Q: A proline sits beside a leucine in a loop of our target, a peptidase M10 serralysin C-terminal domain-containing protein. What suits a nanobody at that site?

The target sequence is MTGSAYADSLSGNSAANILNGGAGNDTLVGGSGDDRLIGGAGTDNLTAGTGADTYAFGALSDMGVGALRDVINGFKSTEGDLLDFTGLDANPLTTAVDAFTFIGSNAFDPADATGQLRFADGILYGSVNAGATPEFEIQLVGVQELHASDFTVLS

The starting nanobody is EVQLVESGGGLVQPGGSLTLSCAASGFTVSDYTMAWYRQAPGKKRELVAGIYTSGSTRYMDSVKGRFTISRDNAKNSVYLQMNSLRAEDTAVYYCARVSYGPGYGYPYFHWGQGTLVTVSS

A: Variants offer clues, though every structure and binding effect here is computed, not measured. Each mutant edits the best nanobody so far, the reference, and is compared with it. The starting reference has no reliably predicted placement on the target.

Q: How would you describe the impact of S56->N + R58->Y, in CDR2?

A: Negative, the predictions say. Neither design has a dependable pose, so contacts cannot explain why.

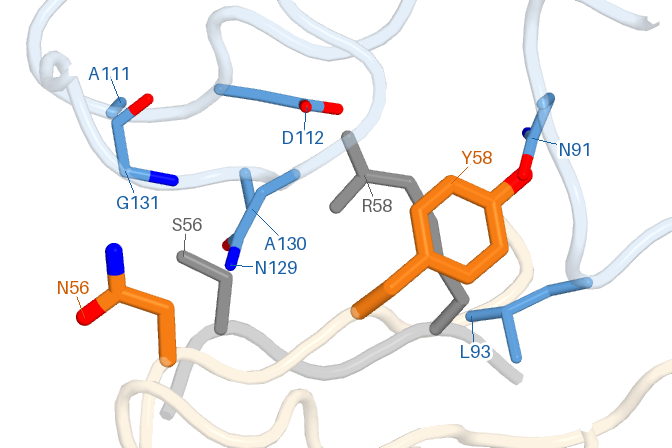
S56->N + R58->Y near target N91, D112 and N129, with old side chains gray, new ones orange and target residues blue. In every panel, a dashed line is a polar contact in that particular model; only those that persist from model to model count as bonds in the text.

Q: Does Y52->H + S56->R, also in CDR2, lose or gain affinity?

A: It loses predicted affinity. The pose remains uncertain, and neither edit can be singled out.

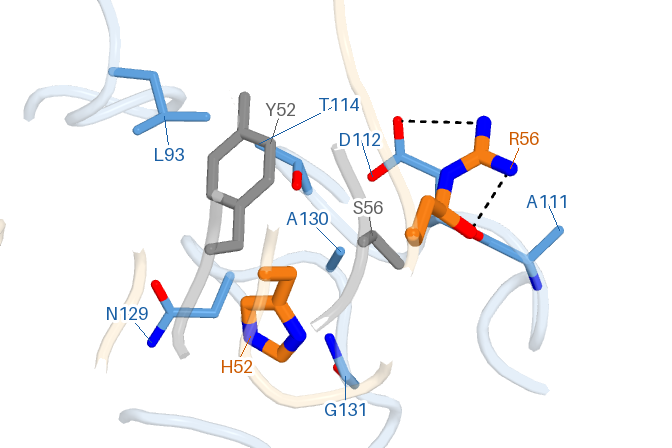
Y52->H + S56->R near target L93, D112 and T114.

Q: Is R58->Y + Y104->N, spanning CDR2 and CDR3, a gain or a loss?

A: Seemingly a loss, as modelled. Again there are no trustworthy contacts to interpret.

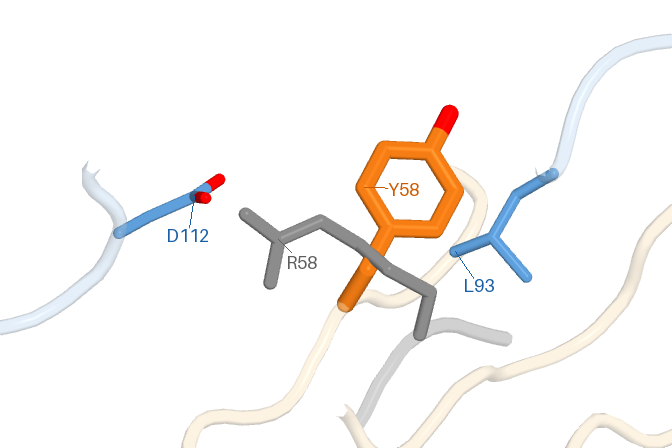
R58->Y near target L93 and D112.

Q: What impact does T33->Y have in CDR1?

A: Positive, by prediction, and it becomes the reference. A defined pose emerges, with the tyrosine against target P92, L93 and N129, hydrogen-bonding to the backbone of target V128. A broad ring probably covers the nonpolar proline and leucine better than a short threonine can.

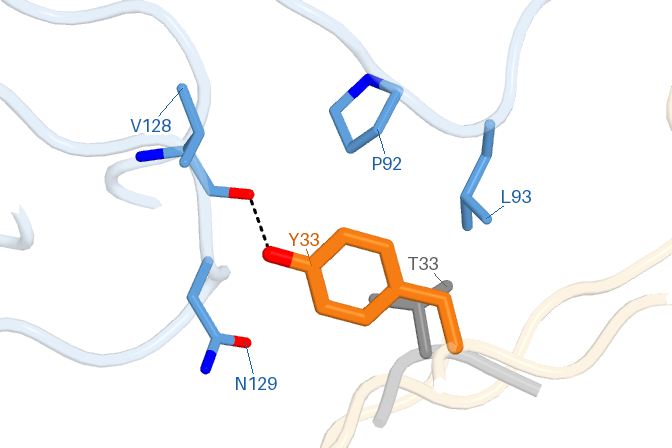
T33->Y near target P92, L93, V128 and N129.

Q: Does P107->D in CDR3 raise or lower affinity?

A: It lowers predicted affinity sharply. The proline rests on target D89 and P92, whereas the mutant cannot be placed reliably. Aspartate may give up both nonpolar contact and loop rigidity, while bringing a negative charge near target D89.

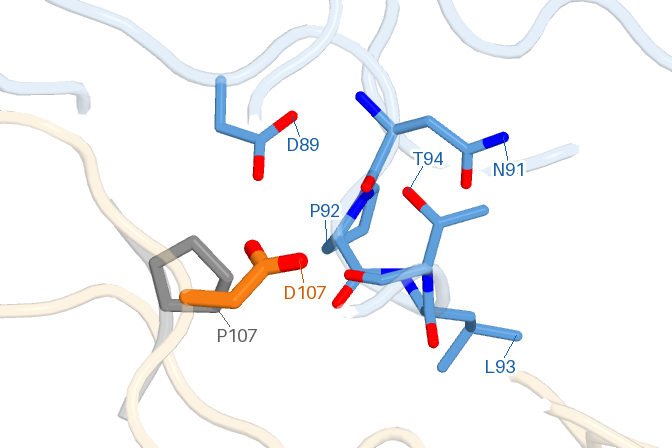
P107->D overlaid on the earlier pose, near target D89 and P92.

Q: Is R58->K a gain or a loss?

A: A predicted gain, so it carries forward. Arginine hydrogen-bonds to target N91, while lysine forms a salt bridge with target D112. Both are positive, so the advantage presumably lies in where lysine places its charge.

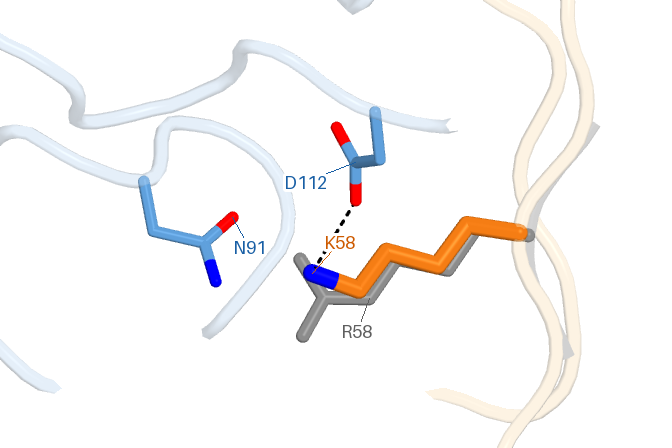
R58->K near target N91 and D112.

Q: How does K58->R + Y100->V affect binding?

A: Very negatively, in the prediction, and the pose becomes uncertain. Besides the salt-bridging lysine, it removes a CDR3 tyrosine that contacts target L60, L88, P92 and V128 and hydrogen-bonds to the target's D89 backbone. Valine may be too small to span that patch, although the edits are not separated here.

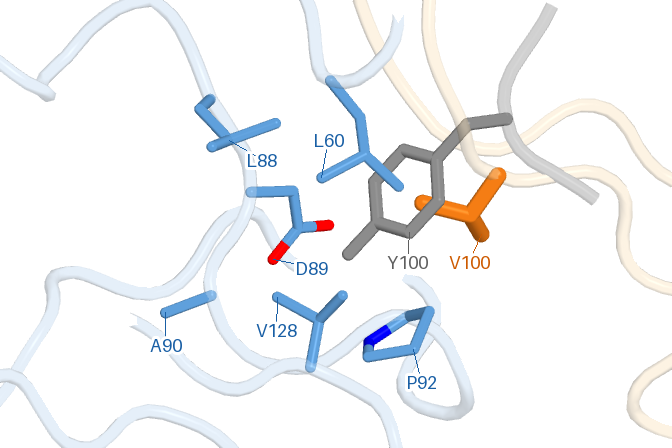
Y100->V overlaid on the earlier pose, near target L60, L88 and P92.

Q: Does Y106->G in CDR3 lose or gain affinity?

A: It loses a great deal of predicted affinity. The tyrosine lies across target G87, L88, D89 and V97, and no clear pose survives without it. Glycine offers no side chain to cover that surface and may loosen the loop.

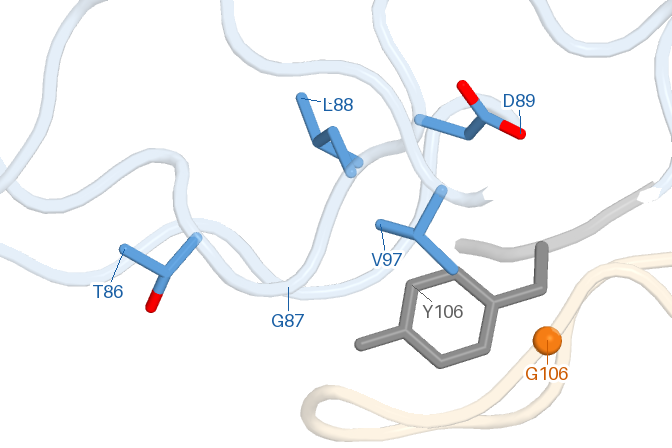
Y106->G near target G87, L88, D89 and V97.

Q: Would you call G101->P + F109->R, both in CDR3, a gain or a loss?

A: A modelled gain, and both edits join the reference. At binder position 109, phenylalanine's contact with target T95 gives way to arginine's hydrogen bonds with the backbone of target P92 and T94. Position 101 makes no lasting contact either way, though proline could stiffen the loop. Either edit or both may be responsible.

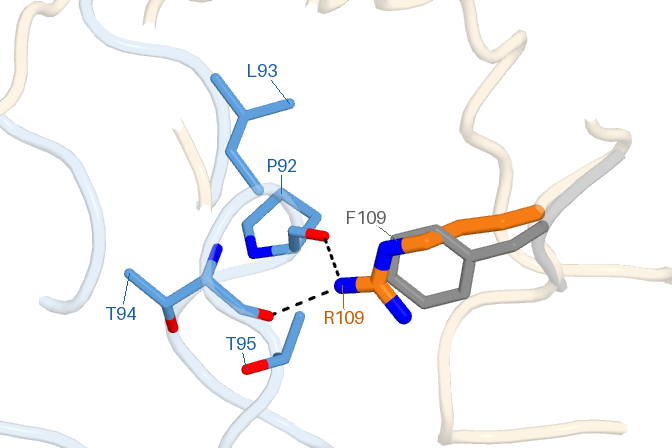
F109->R near target P92, T94 and T95.

Q: What is the effect of Y104->W + P107->L?

A: Strongly negative, as computed, with no settled pose. Binder Y104 only grazes target G58, A59 and L60, while binder P107 meets target D89 and P92. Losing that proline is a plausible cause, given the aspartate mutant, but tryptophan's bulk could contribute.

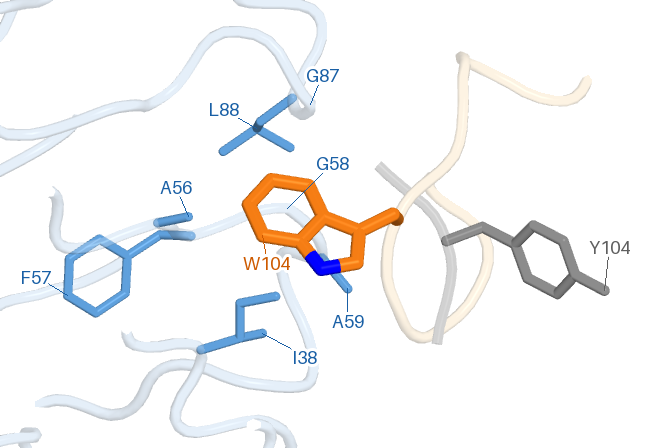
Y104->W overlaid on the earlier pose, near target G58 and A59.

Q: Does Y33->F raise or lower affinity?

A: Neither, by prediction, so the reference keeps tyrosine. Phenylalanine retains the contacts with target P92, L93 and N129 but lacks the hydrogen bond to target V128. The ring apparently matters more than its hydroxyl.

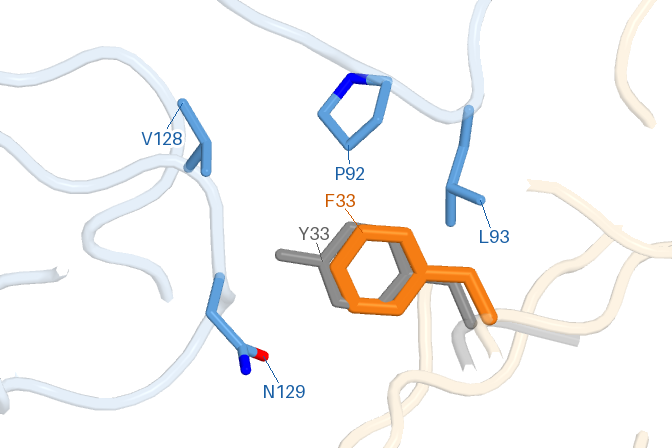
Y33->F near target P92, L93, V128 and N129.

Q: Is Y52->Q + Y106->N a gain or a loss?

A: A large predicted loss, leaving the placement unresolved. Binder Y52 sits against target L93, N129 and A130 and hydrogen-bonds to target T114. In this reference, binder Y106 adds a hydrogen bond to the target's T86 backbone to its packing. Smaller amides probably cannot replace these aromatic surfaces.

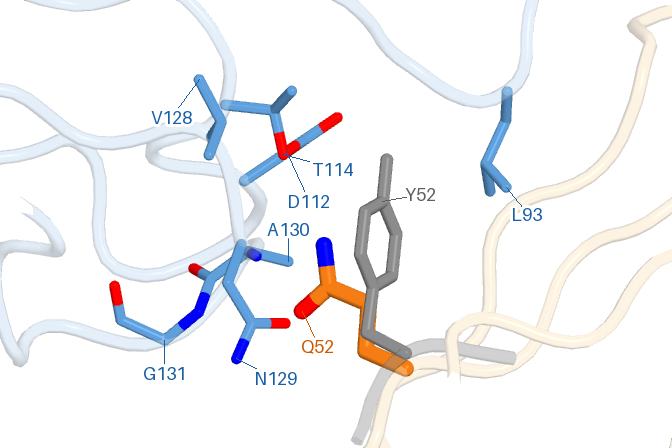
Y52->Q overlaid on the earlier pose, near target L93, T114 and N129.

Q: How would you describe the impact of K58->S + R109->M?

A: Very negative, the predictions suggest, and the pose is doubtful. Serine cannot form the salt bridge to target D112, and methionine's side chain cannot donate hydrogen bonds to target P92 and T94. Each edit's share is unknown.

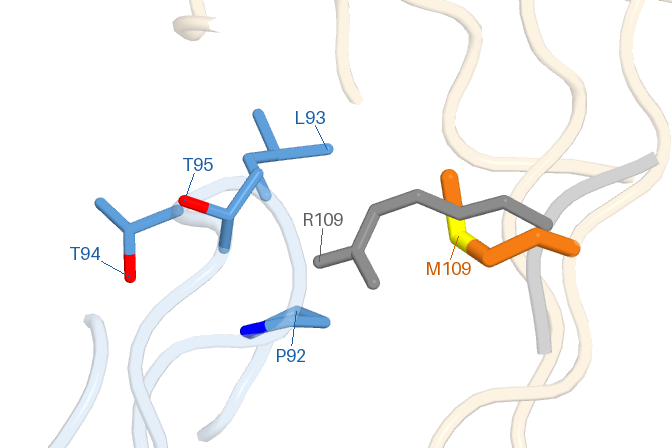
R109->M overlaid on the earlier pose, near target P92 and T94.

Q: Does Y100->F lose or gain affinity?

A: It loses predicted affinity. The ring keeps only its contact with target P92, losing target L60, L88, V128 and the D89 hydrogen bond. Binder G103 also loses its bond to target S61, though binder R109 gains one to the target's L93 backbone. Here the hydroxyl seems to hold the ring in position.

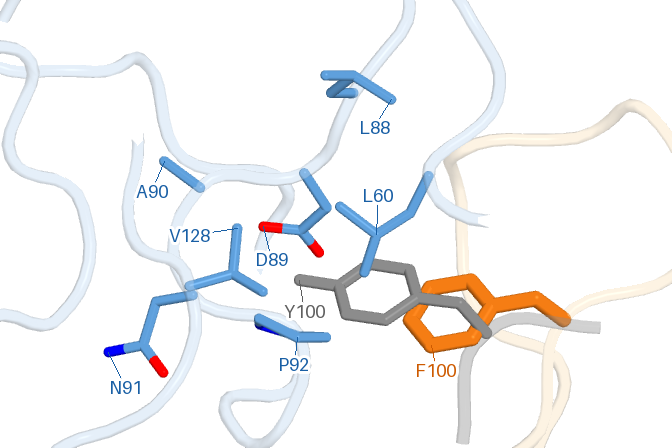
Y100->F near target L60, L88, D89 and P92.

Q: In your view, is Y106->L + R109->H a gain or a loss?

A: A heavy loss in the model, with no convincing pose. Leucine lacks the flat ring that covers target G87 through D89 and has no hydroxyl to offer target T86. Histidine may fall short of the backbone that arginine reaches. Either could explain it.

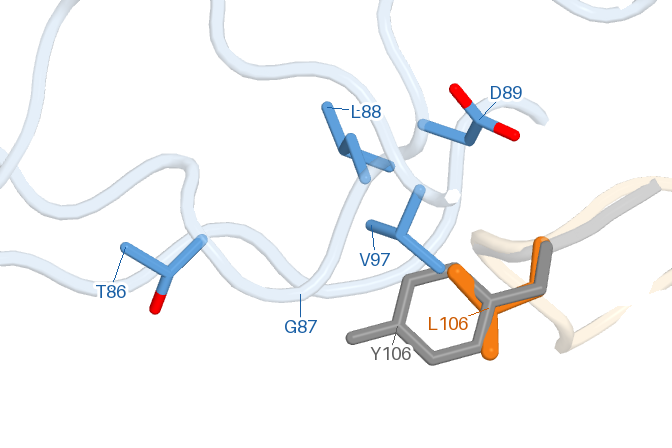
Y106->L near target T86, L88 and V97.

Q: What does Y52->K + Y100->P do to binding?

A: The expected effect is strongly negative, and the placement is unclear. Two rings disappear together, one beside target L93 and one between target L60 and P92. Proline might also distort CDR3.

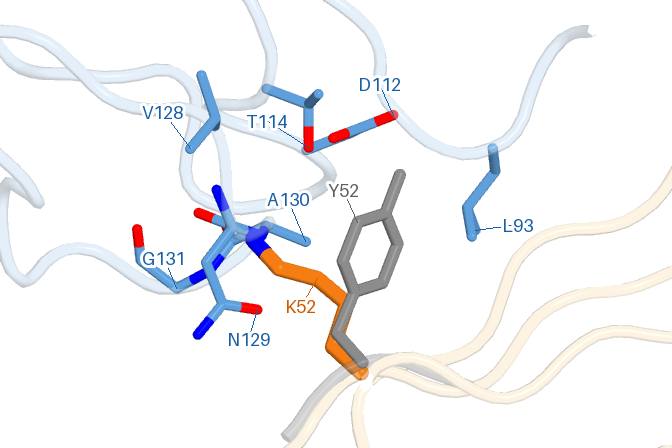
Y52->K overlaid on the earlier pose, near target L93, T114 and A130.

Q: Does G103->I in CDR3 raise or lower affinity?

A: It lowers computed affinity. Glycine's backbone hydrogen-bonds to target S61, whereas isoleucine merely brushes target A59 and S61. New bonds, from the binder's P102 backbone to target S61 and from binder R109 to the target's L93 backbone, apparently do not compensate. The turn may need glycine's flexibility.

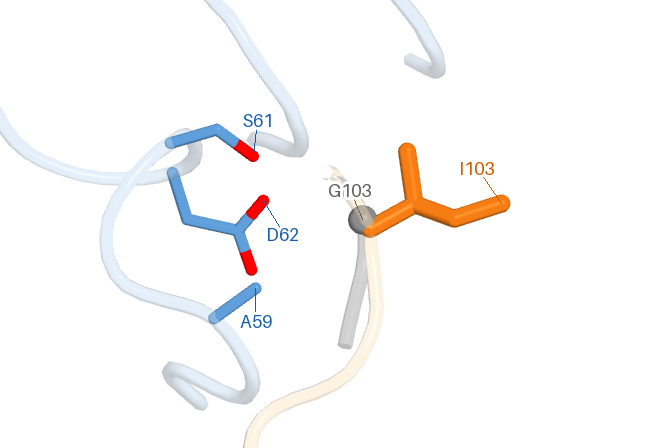
G103->I near target A59, S61 and D62.

Q: Is T53->H + Y100->I a gain or a loss?

A: A steep predicted loss, without a reliable pose. Binder T53, in CDR2, hydrogen-bonds to target N129, and histidine may fit poorly there. Isoleucine lacks the ring and hydroxyl of binder Y100. The two effects cannot be separated.

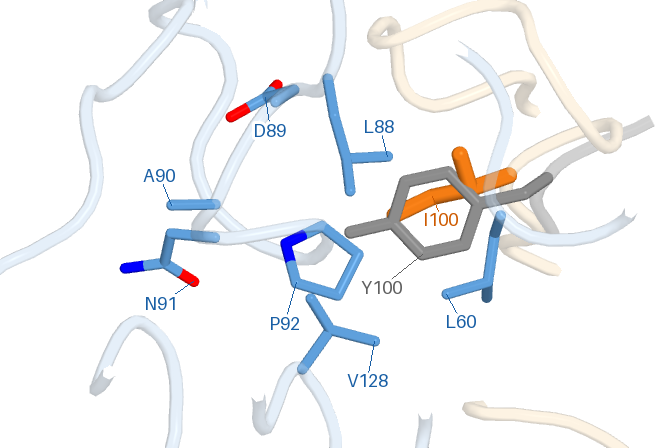
Y100->I overlaid on the earlier pose, near target L60, D89 and P92.

Q: Which design comes out best overall?

A: The one carrying T33->Y + R58->K + G101->P + F109->R. It is predicted to bind far better than the start, with moderate confidence in its interface.

Its sequence is EVQLVESGGGLVQPGGSLTLSCAASGFTVSDYYMAWYRQAPGKKRELVAGIYTSGSTKYMDSVKGRFTISRDNAKNSVYLQMNSLRAEDTAVYYCARVSYPPGYGYPYRHWGQGTLVTVSS

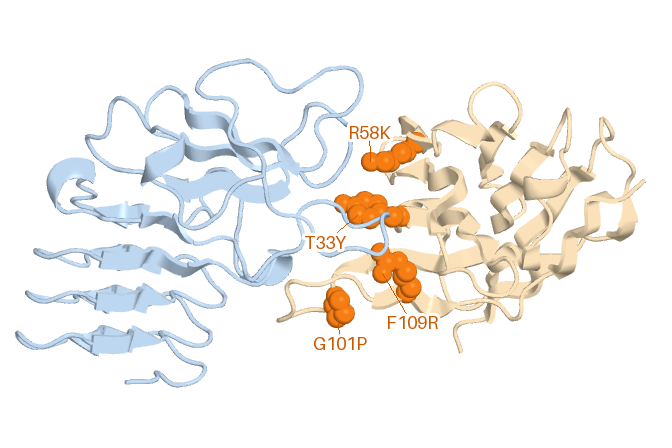
The final complex, with the target pale blue, the binder pale orange and side chains that differ from the start as orange spheres.

Q: So what does this target want from a binder?

A: The predictions favor aromatic cover for its loops, especially around target P92 and L93, plus hydrogen bonds to exposed backbone. On the binder, that means tyrosine or phenylalanine at 33, tyrosine at 100 and 106, proline at 107, glycine at 103, and lysine at 58 facing target D112.

Binder Y52, T53, P101 and R109 are also favored, though only through paired edits. Binder V98 and the framework residues Y37 and L47 contact target L93, but no mutant tests them.

The predictions argue against shrinking the interface tyrosines, dropping the hydroxyl at 100, putting an acid at 107 or adding bulk at 103.